# A nanobody against the DUF3284 protein of Dubosiella newyorkensis

A methionine on one of the target's helices lay against two nanobody side chains at once, a phenylalanine and a leucine from CDR3. It belonged to a largely hydrophobic site, built from helices and strands and edged with charged residues, on a DUF3284 domain-containing protein from Dubosiella newyorkensis. All structures and binding effects described here were computed, and none was measured in an experiment.

Target sequence: MKTTIKLHMRAQELFKIMKDSLIQEVENANLKHFDPKQIGKGFSYTKKSKNRNVQVRIDAWKENQEYKATFTSGKDAIQITYLIREIDAQTIEVTYIHDVLNAPKLTQRWMEKKALKQAERMLKAVESSAIQR

Starting nanobody: QVQLVESGGGLVQAGGSLRLSCAASGRLLSLHVFAWFRQAPGKEREFVAAVYADGITNYADSVKGRFTISRDNAKNTVFLQMNSLKPEDTAVYYCAADFLLIVPPFSDDPDYWGQGTQVTVSS

Predicted structure:
């Protein structure tokens, strides 16, 4: 399930926040030898939580254009995608795709709809942060 | 790294009020979701309240109408106003934080945790 919104910001501003967040995620996973240059398609790490591990795999990493990753815990899997398209010098169009895997279809649609609203809220908050600079 | 330090815990009589504070330090704090969790002796840690980057709040049913979460992004501080306290509210209260832009809401556990502050409600 997907949503598309326009943001008043540059693609590099959004992607920098995404990159900084991913670096912090990997560092929090306690990797001893992490060089940010390793981020790209095929990069993976394990995110630990209270009662389970989440395997994270980067499926696409295209500077200022695309982030795609798969999050897996047991039978549960979620794939997210951010697509960034420049409209003009100060306006981007962001498409967020949220795919819940291995769930009953009604549960899948409800989870995806909720996740789309949350992604829109986060993107608007990021836009507001960039404008106030 | 995000760091979280709770304060404001203590002993209070039933029906009383207490205000917890959580001082946050780190990067991109205005974009984090902040939450309060609590753990009573011999019980699992449970969700209390959350405040998202856009100011939207969520509460556990057991505290709705009595507790108010808020944030001051200028001071990087999160608050929990606790009113009409009950003995059942006795627990260690933890501040927690998460950043949900590049990670979907797949797990219920936030990435960053404070050390906790004790709240004791006497009859």
């Amino acid at each position: 399930m997907k949503t598309t919104i326009k943001l008043h910001m540059r693609a590099q501003e959004l992607f920098k926040i995404m990159k900084d967040s991913l670096i912090q995620e990997v560092e929090n996973a306690n990797l001893k030898h992490f060089d940010p240059k390793q981020i790209g398609k095929g990069f993976s790490y394990t995110k630990k939580s209270k009662n389970r591990n989440v395997q994270v795999r980067i499926d696409a990493w295209k500077e200022n254009q695309e982030y795609k990753a798969t999050f897996t815990s047991g039978k549960d899997a979620i794939q997210i995608t951010y697509l960034i398209r420049e409209i003009d010098a100060q306006t981007i169009e962001v498409t967020y795709i949220h795919d819940v895997l291995n769930a009953p279809k009604l549960t899948q649609r409800w989870m995806e709809k909720k996740a789309l609203k949350q992604a829109e809220r986060m993107l608007k908050a990021v836009e507001s942060s960039a404008i106030q600079r | 790294q995000v760091q979280l330090v709770e304060s404001g815990g203590g002993l209070v009589q039933a029906g009383g009020s207490l205000r917890l504070s959580c001082a946050a330090s780190g990067r991109l704090l205005s974009l984090h979701v902040f939450a309060w969790f609590r753990q009573a002796p011999g019980k699992e840690r449970e969700f209390v309240a959350a405040v998202y980057a856009d100011g939207i709040t969520n509460y556990a049913d057991s505290v709705k109408g009595r507790f108010t979460i808020s944030r001051d992004n200028a001071k990087n501080t999160v608050f929990l106003q606790m009113n009409s306290l009950k003995p059942e509210d006795t627990a260690v209260y933890y501040c927690a934080a998460d950043f949900l832009l590049i990670v979907p809401p797949f797990s219920d556990d936030p990435d960053y945790w404070g050390q906790g502050t004790q709240v004791t409600v006497s009859s």

Residues are numbered sequentially along each chain, without an antibody numbering scheme. In the starting model, CDR3 supplied most of the interface through F99, L101, I102, V103, P104 and F106, with the first two sharing that methionine, target M122. Salt bridges joined binder D54 to target R121 and binder D111 to target K47. Each mutant was made from the working design, meaning the best-ranked sequence up to that point.

## CDR1, CDR2 and the rim of the site

The first mutant combined L31->T in CDR1 with S107->A in CDR3, and it ranked lower than the starting design. Binder L31 had rested on target A125 and V126, while S107 only grazed target S49. The mutant could not be placed with confidence, so there were no new contacts to interpret. A shorter, more polar threonine may have covered the helical patch less well, but the two replacements were not separated.

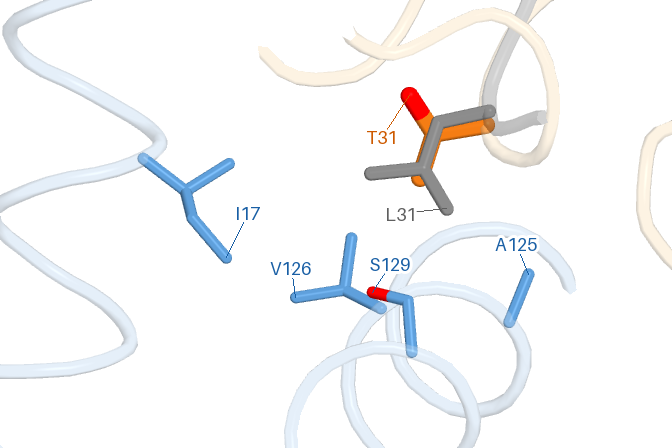
The L31->T replacement near target A125 and V126, with the old side chain in gray, the new one in orange and target residues in blue. Here and below, any dashes link polar atoms that lie close in one sampled model; the text counts only contacts that most of the models share.

A53->E in CDR2 left the ranking about where it was. The alanine had been at the edge of contact with target M122 and A125, and the longer glutamate lay against R121 and A125. Hydrogen bonds also appeared from binder R27 to target Q24 and from binder Y112 to target E25. The added contacts brought no predicted advantage, and the alanine stayed.

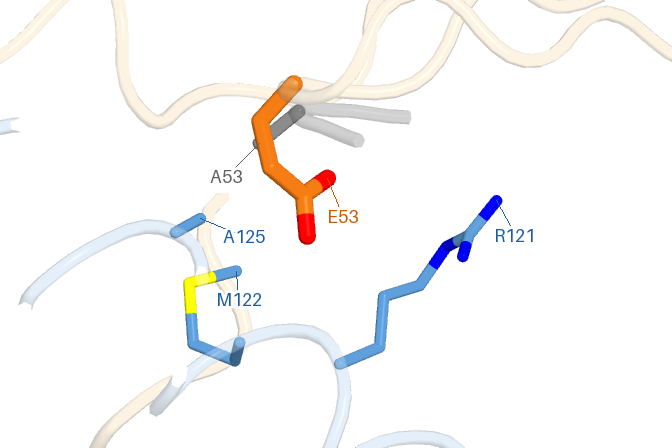
A53->E beside target R121, M122 and A125.

With R27->Y in CDR1, the mutant finished roughly level with the working design. The arginine had only brushed target D20 and Q24, whereas the tyrosine leaned on D20 and hydrogen-bonded to it. A bond at the rim has to compete with water, which may be why it counted for little. The replacement was not kept.

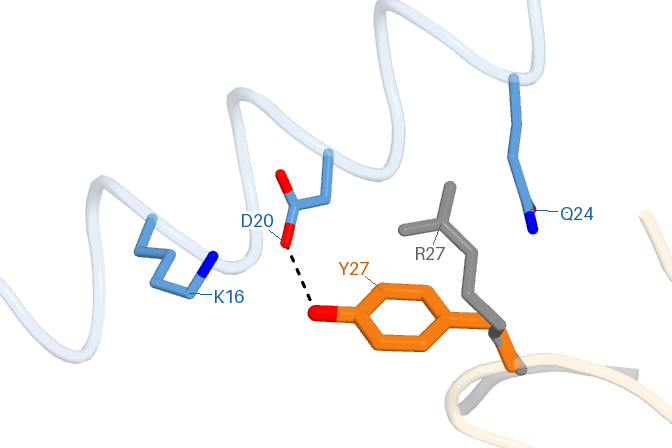
R27->Y with target K16, D20 and Q24.

Reversing a CDR3 charge with D109->R made no appreciable difference to the prediction. The aspartate had lain against target K50, and the arginine scarcely reached N51 in the same loop. Elsewhere, binder Q1, Y52 and P105 picked up contacts with target N28, R121 and A115, respectively. The acid thus seemed dispensable, although it remained in the working design.

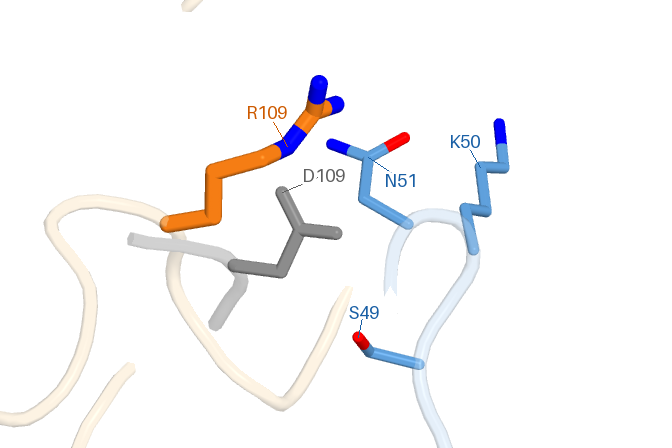
D109->R next to target S49, K50 and N51.

## CDR3 across the helices and strands

F99->W gave a poorer predicted binder. The phenylalanine had sat on target S21 and M122. Tryptophan kept both, reached I17 and formed a hydrogen bond with S21, and CDR1 and CDR2 gained contacts too. However, binder L101 lost its packing against target M122. The larger ring may have disturbed its neighbour's fit, at a cost that the new contacts did not repay.

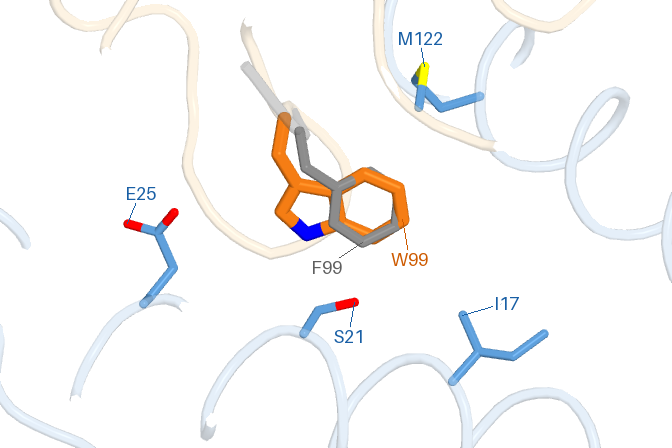
F99->W among target I17, S21, E25 and M122.

The pair F106->L and S107->F ranked about the same as the working design and was not carried forward. Binder F106 had spread across target V54, S73, D76, A77 and I78. The smaller leucine touched V54, F71 and I78, while the new phenylalanine at 107, replacing a serine that made little contact, covered target R52, S73 and D76. In effect the ring had moved one position along the loop, and the two replacements may have offset each other.

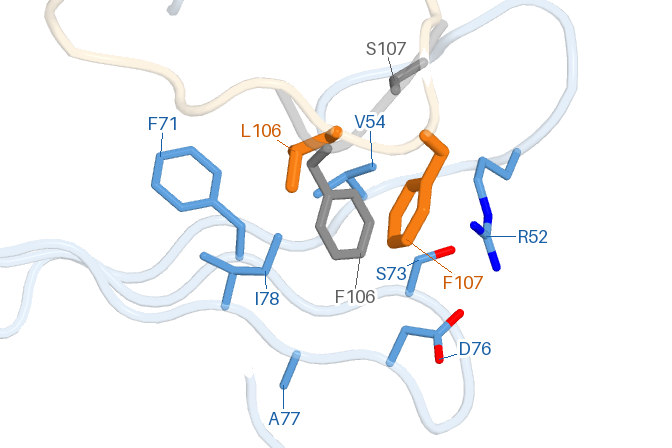
F106->L and S107->F with target R52, V54, F71, S73, D76 and I78.

I102->F came out far behind in the prediction. The isoleucine had been nested among target M18, S21, L22 and Y67, with a backbone hydrogen bond to Y67. With phenylalanine there, no reliable arrangement of the complex emerged. The likeliest reading was that a pocket enclosed by helix and strand had no room for an aromatic ring.

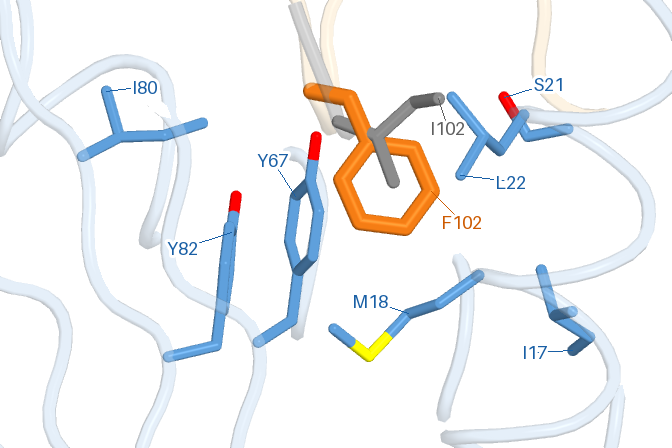
I102->F surrounded by target M18, S21, L22, Y67 and Y82.

P105->D together with F106->L ranked higher, and this mutant became the working design. The proline had made only glancing contact with target H98 and Q118, and the aspartate stayed at the fringe of Q118. Leucine at 106 covered less of the target than phenylalanine had, but it packed against V54 and F71 and gained a backbone hydrogen bond to R52. Binder Y112 also formed a hydrogen bond with target N28. Removing a proline and a bulky ring may have let the loop settle differently, though neither replacement could be credited alone.

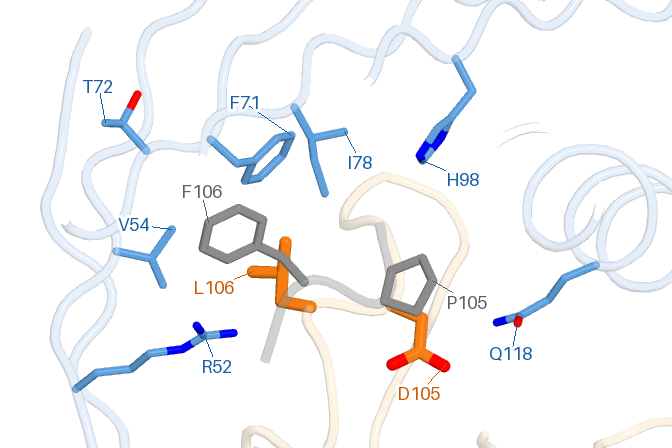
P105->D and F106->L with target R52, V54, F71, H98 and Q118.

P104->F was far inferior by the score. In the starting model, this proline had lain on the strand residues F71, I78 and I80 of the target, and the mutant yielded no trustworthy model for comparison. Proline both restricts the backbone and offers a compact hydrophobic surface, and phenylalanine could have upset either role.

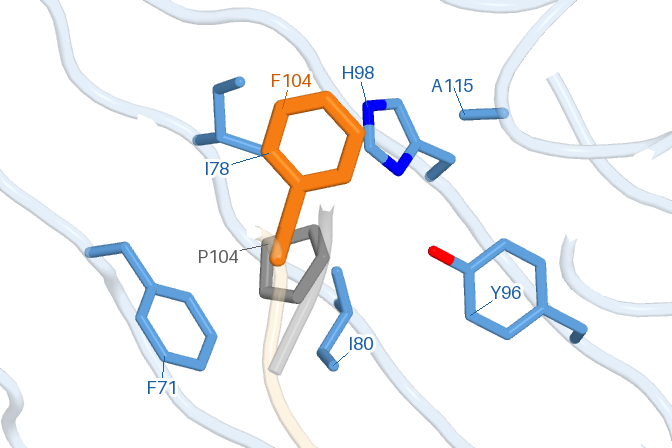
P104->F facing target F71, I78, I80, Y96 and H98.

## Around target Q118

Y52->W in CDR2 neither raised nor lowered the ranking to any real degree. Tyrosine and tryptophan alike only skimmed target Q118 and R121, so the larger ring apparently found nothing more to hold. The tyrosine was retained.

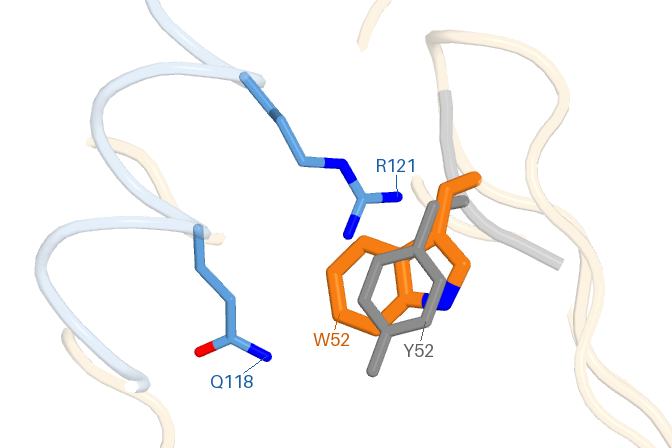
Y52->W near target Q118 and R121.

The D105->S mutant fell behind the working design. The aspartate had hardly touched target Q118, and the serine was just as marginal against Q118 and I78, so direct contacts did not explain the result. Farther away, binder R27 traded a salt bridge with target D20 for contacts with Q24, and binder F99 and R45 came away from target I17 and K50. Aspartate may have acted through its charge or its effect on loop shape, and it stayed.

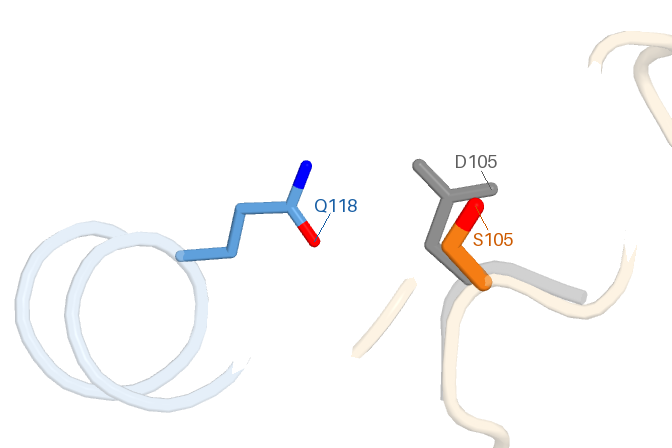
D105->S alongside target Q118.

## The hydrophobic pocket and neighbouring strands

I102->V produced a better predicted binder and was carried forward in the working design. Although one carbon smaller, valine preserved the packing against target M18, S21, L22 and Y67, along with the backbone hydrogen bond to Y67. Binder L101 took over from F99 in contacting target I17, and binder H32 gained a hydrogen bond to target Q24. Taken with the phenylalanine result, this suggested a tight pocket in which a small branched side chain let the loop sit more comfortably.

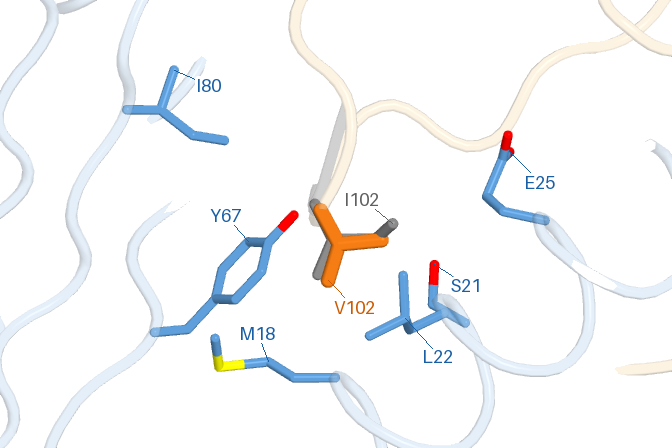
I102->V among target M18, S21, L22 and Y67.

P104->F was then tried on the valine-containing design, where it ranked far lower. This time there was a model to inspect. Proline had contacted target F71, I80 and H98, and phenylalanine kept F71 and H98 but exchanged I80 for I78. Binder L101 lost target I17, and binder V103 lost target K47. The ring could apparently reach the strands only by shifting the surrounding loop, which fitted the large penalty in both backgrounds.

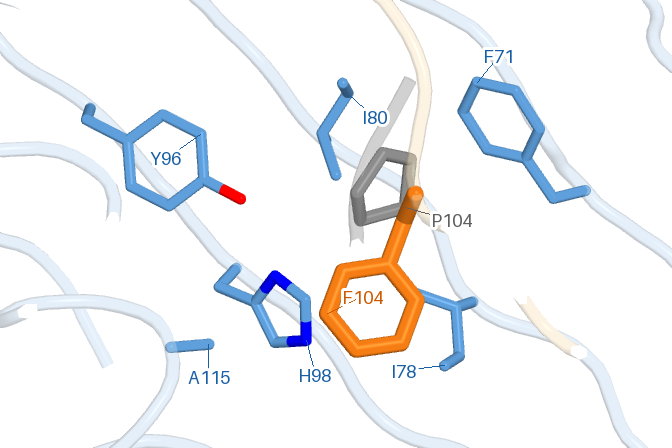
P104->F with target F71, I78, I80 and H98.

Combining L106->E with S107->F made a much poorer predicted binder. The leucine's packing on target V54 and its backbone hydrogen bond to R52 disappeared, and the glutamate lay instead against target I78 and M111, hydrogen-bonded to H98. Where serine had barely reached target R52, F107 covered a broad patch that included R52, V54, F71 and I78. Meanwhile binder V103 and P104 lost target K47 and H98. Since S107->F had been tolerated beside leucine in an earlier background, suspicion fell on putting a charge at a hydrophobic position, though this pair could not prove it.

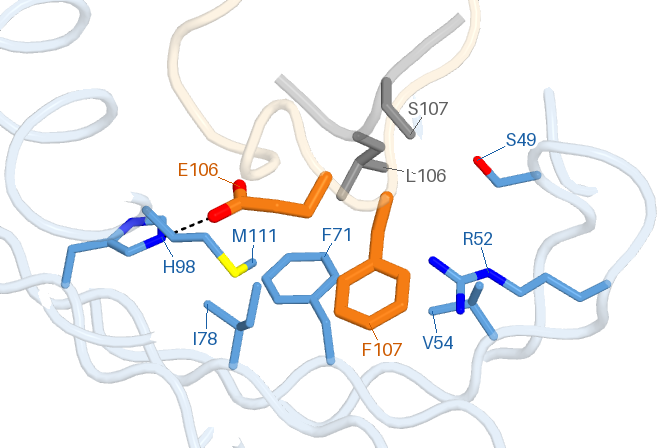
L106->E and S107->F, with the old binder laid onto the new pose, near target R52, V54, F71, I78, H98 and M111.

A53->P with L106->E came out behind the working design. Position 53 remained peripheral, with alanine just reaching target A125 and proline just reaching M122 and A125. Glutamate again gave up the leucine's contacts with target R52 and V54 in favour of I78, and binder V103 and P104 again lost target K47 and H98. The repeated pattern strengthened the case against glutamate at 106, although a cost from the CDR2 proline could not be excluded.

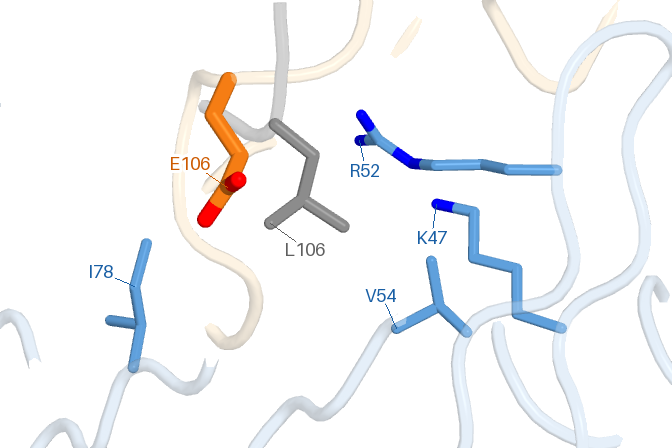
L106->E with target K47, R52, V54 and I78.

The mutant carrying F99->S and S107->F was inferior by the score. Serine gave up the phenylalanine's packing on target S21 and M122 and made only faint contact with E25. At 107, a slight touch on target R52 was replaced by packing against M111. CDR1 gained contacts along target D20, S21 and Q24, while binder Y112 lost its hydrogen bond to Q24. The loss of hydrophobic cover at 99 was a plausible cause, but that replacement was not tested alone.

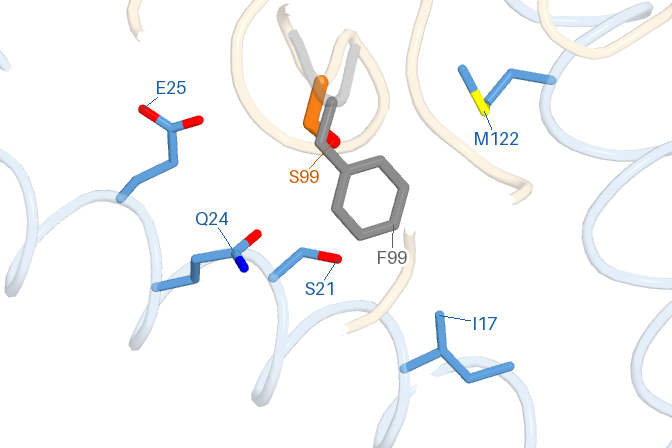
F99->S near target I17, S21, E25 and M122.

## The interface as a whole

The best design carried I102->V, P105->D and F106->L, all in CDR3. It ranked far higher than the starting nanobody, and its interface was predicted with moderate confidence.

Final nanobody: QVQLVESGGGLVQAGGSLRLSCAASGRLLSLHVFAWFRQAPGKEREFVAAVYADGITNYADSVKGRFTISRDNAKNTVFLQMNSLKPEDTAVYYCAADFLLVVPDLSDDPDYWGQGTQVTVSS

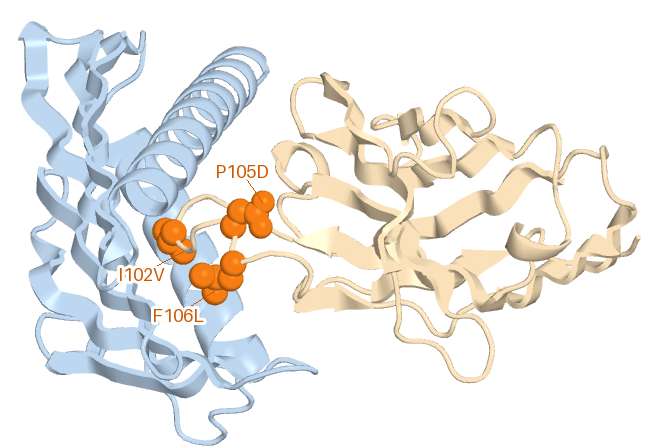
The whole final complex, with the target in pale blue, the binder in pale orange and the side chains that differ from the start as orange spheres.

The predictions favored a binder whose CDR3 laid closely fitting hydrophobic side chains across the target's helices and strands. Binder F99 and L101 covered target M122, a small branched valine at 102 filled the pocket formed by target M18, S21, L22 and Y67, and V103 and a compact proline at 104 rested on target F71. Backbone hydrogen bonds tied binder positions 101, 102 and 106 to target Y82, Y67 and R52. Aspartate at 105 and leucine at 106 were favored as a pair, and aspartate was preferred to serine despite making almost no contact. Around this core, binder L31 remained on target A125 and V126, and the salt bridges to target R121 and K47 persisted.

The predictions disfavored larger aromatic side chains at 99, 102 and 104, most sharply at the latter two. They also went against glutamate at 106, serine at 99 and threonine at 31, although each of those appeared only in double mutants. Single replacements at the rim positions 27, 52, 53 and 109 changed little. For predicted binding to this target, the fit of the central loop appeared to matter more than extra bulk or extra contacts at the edge.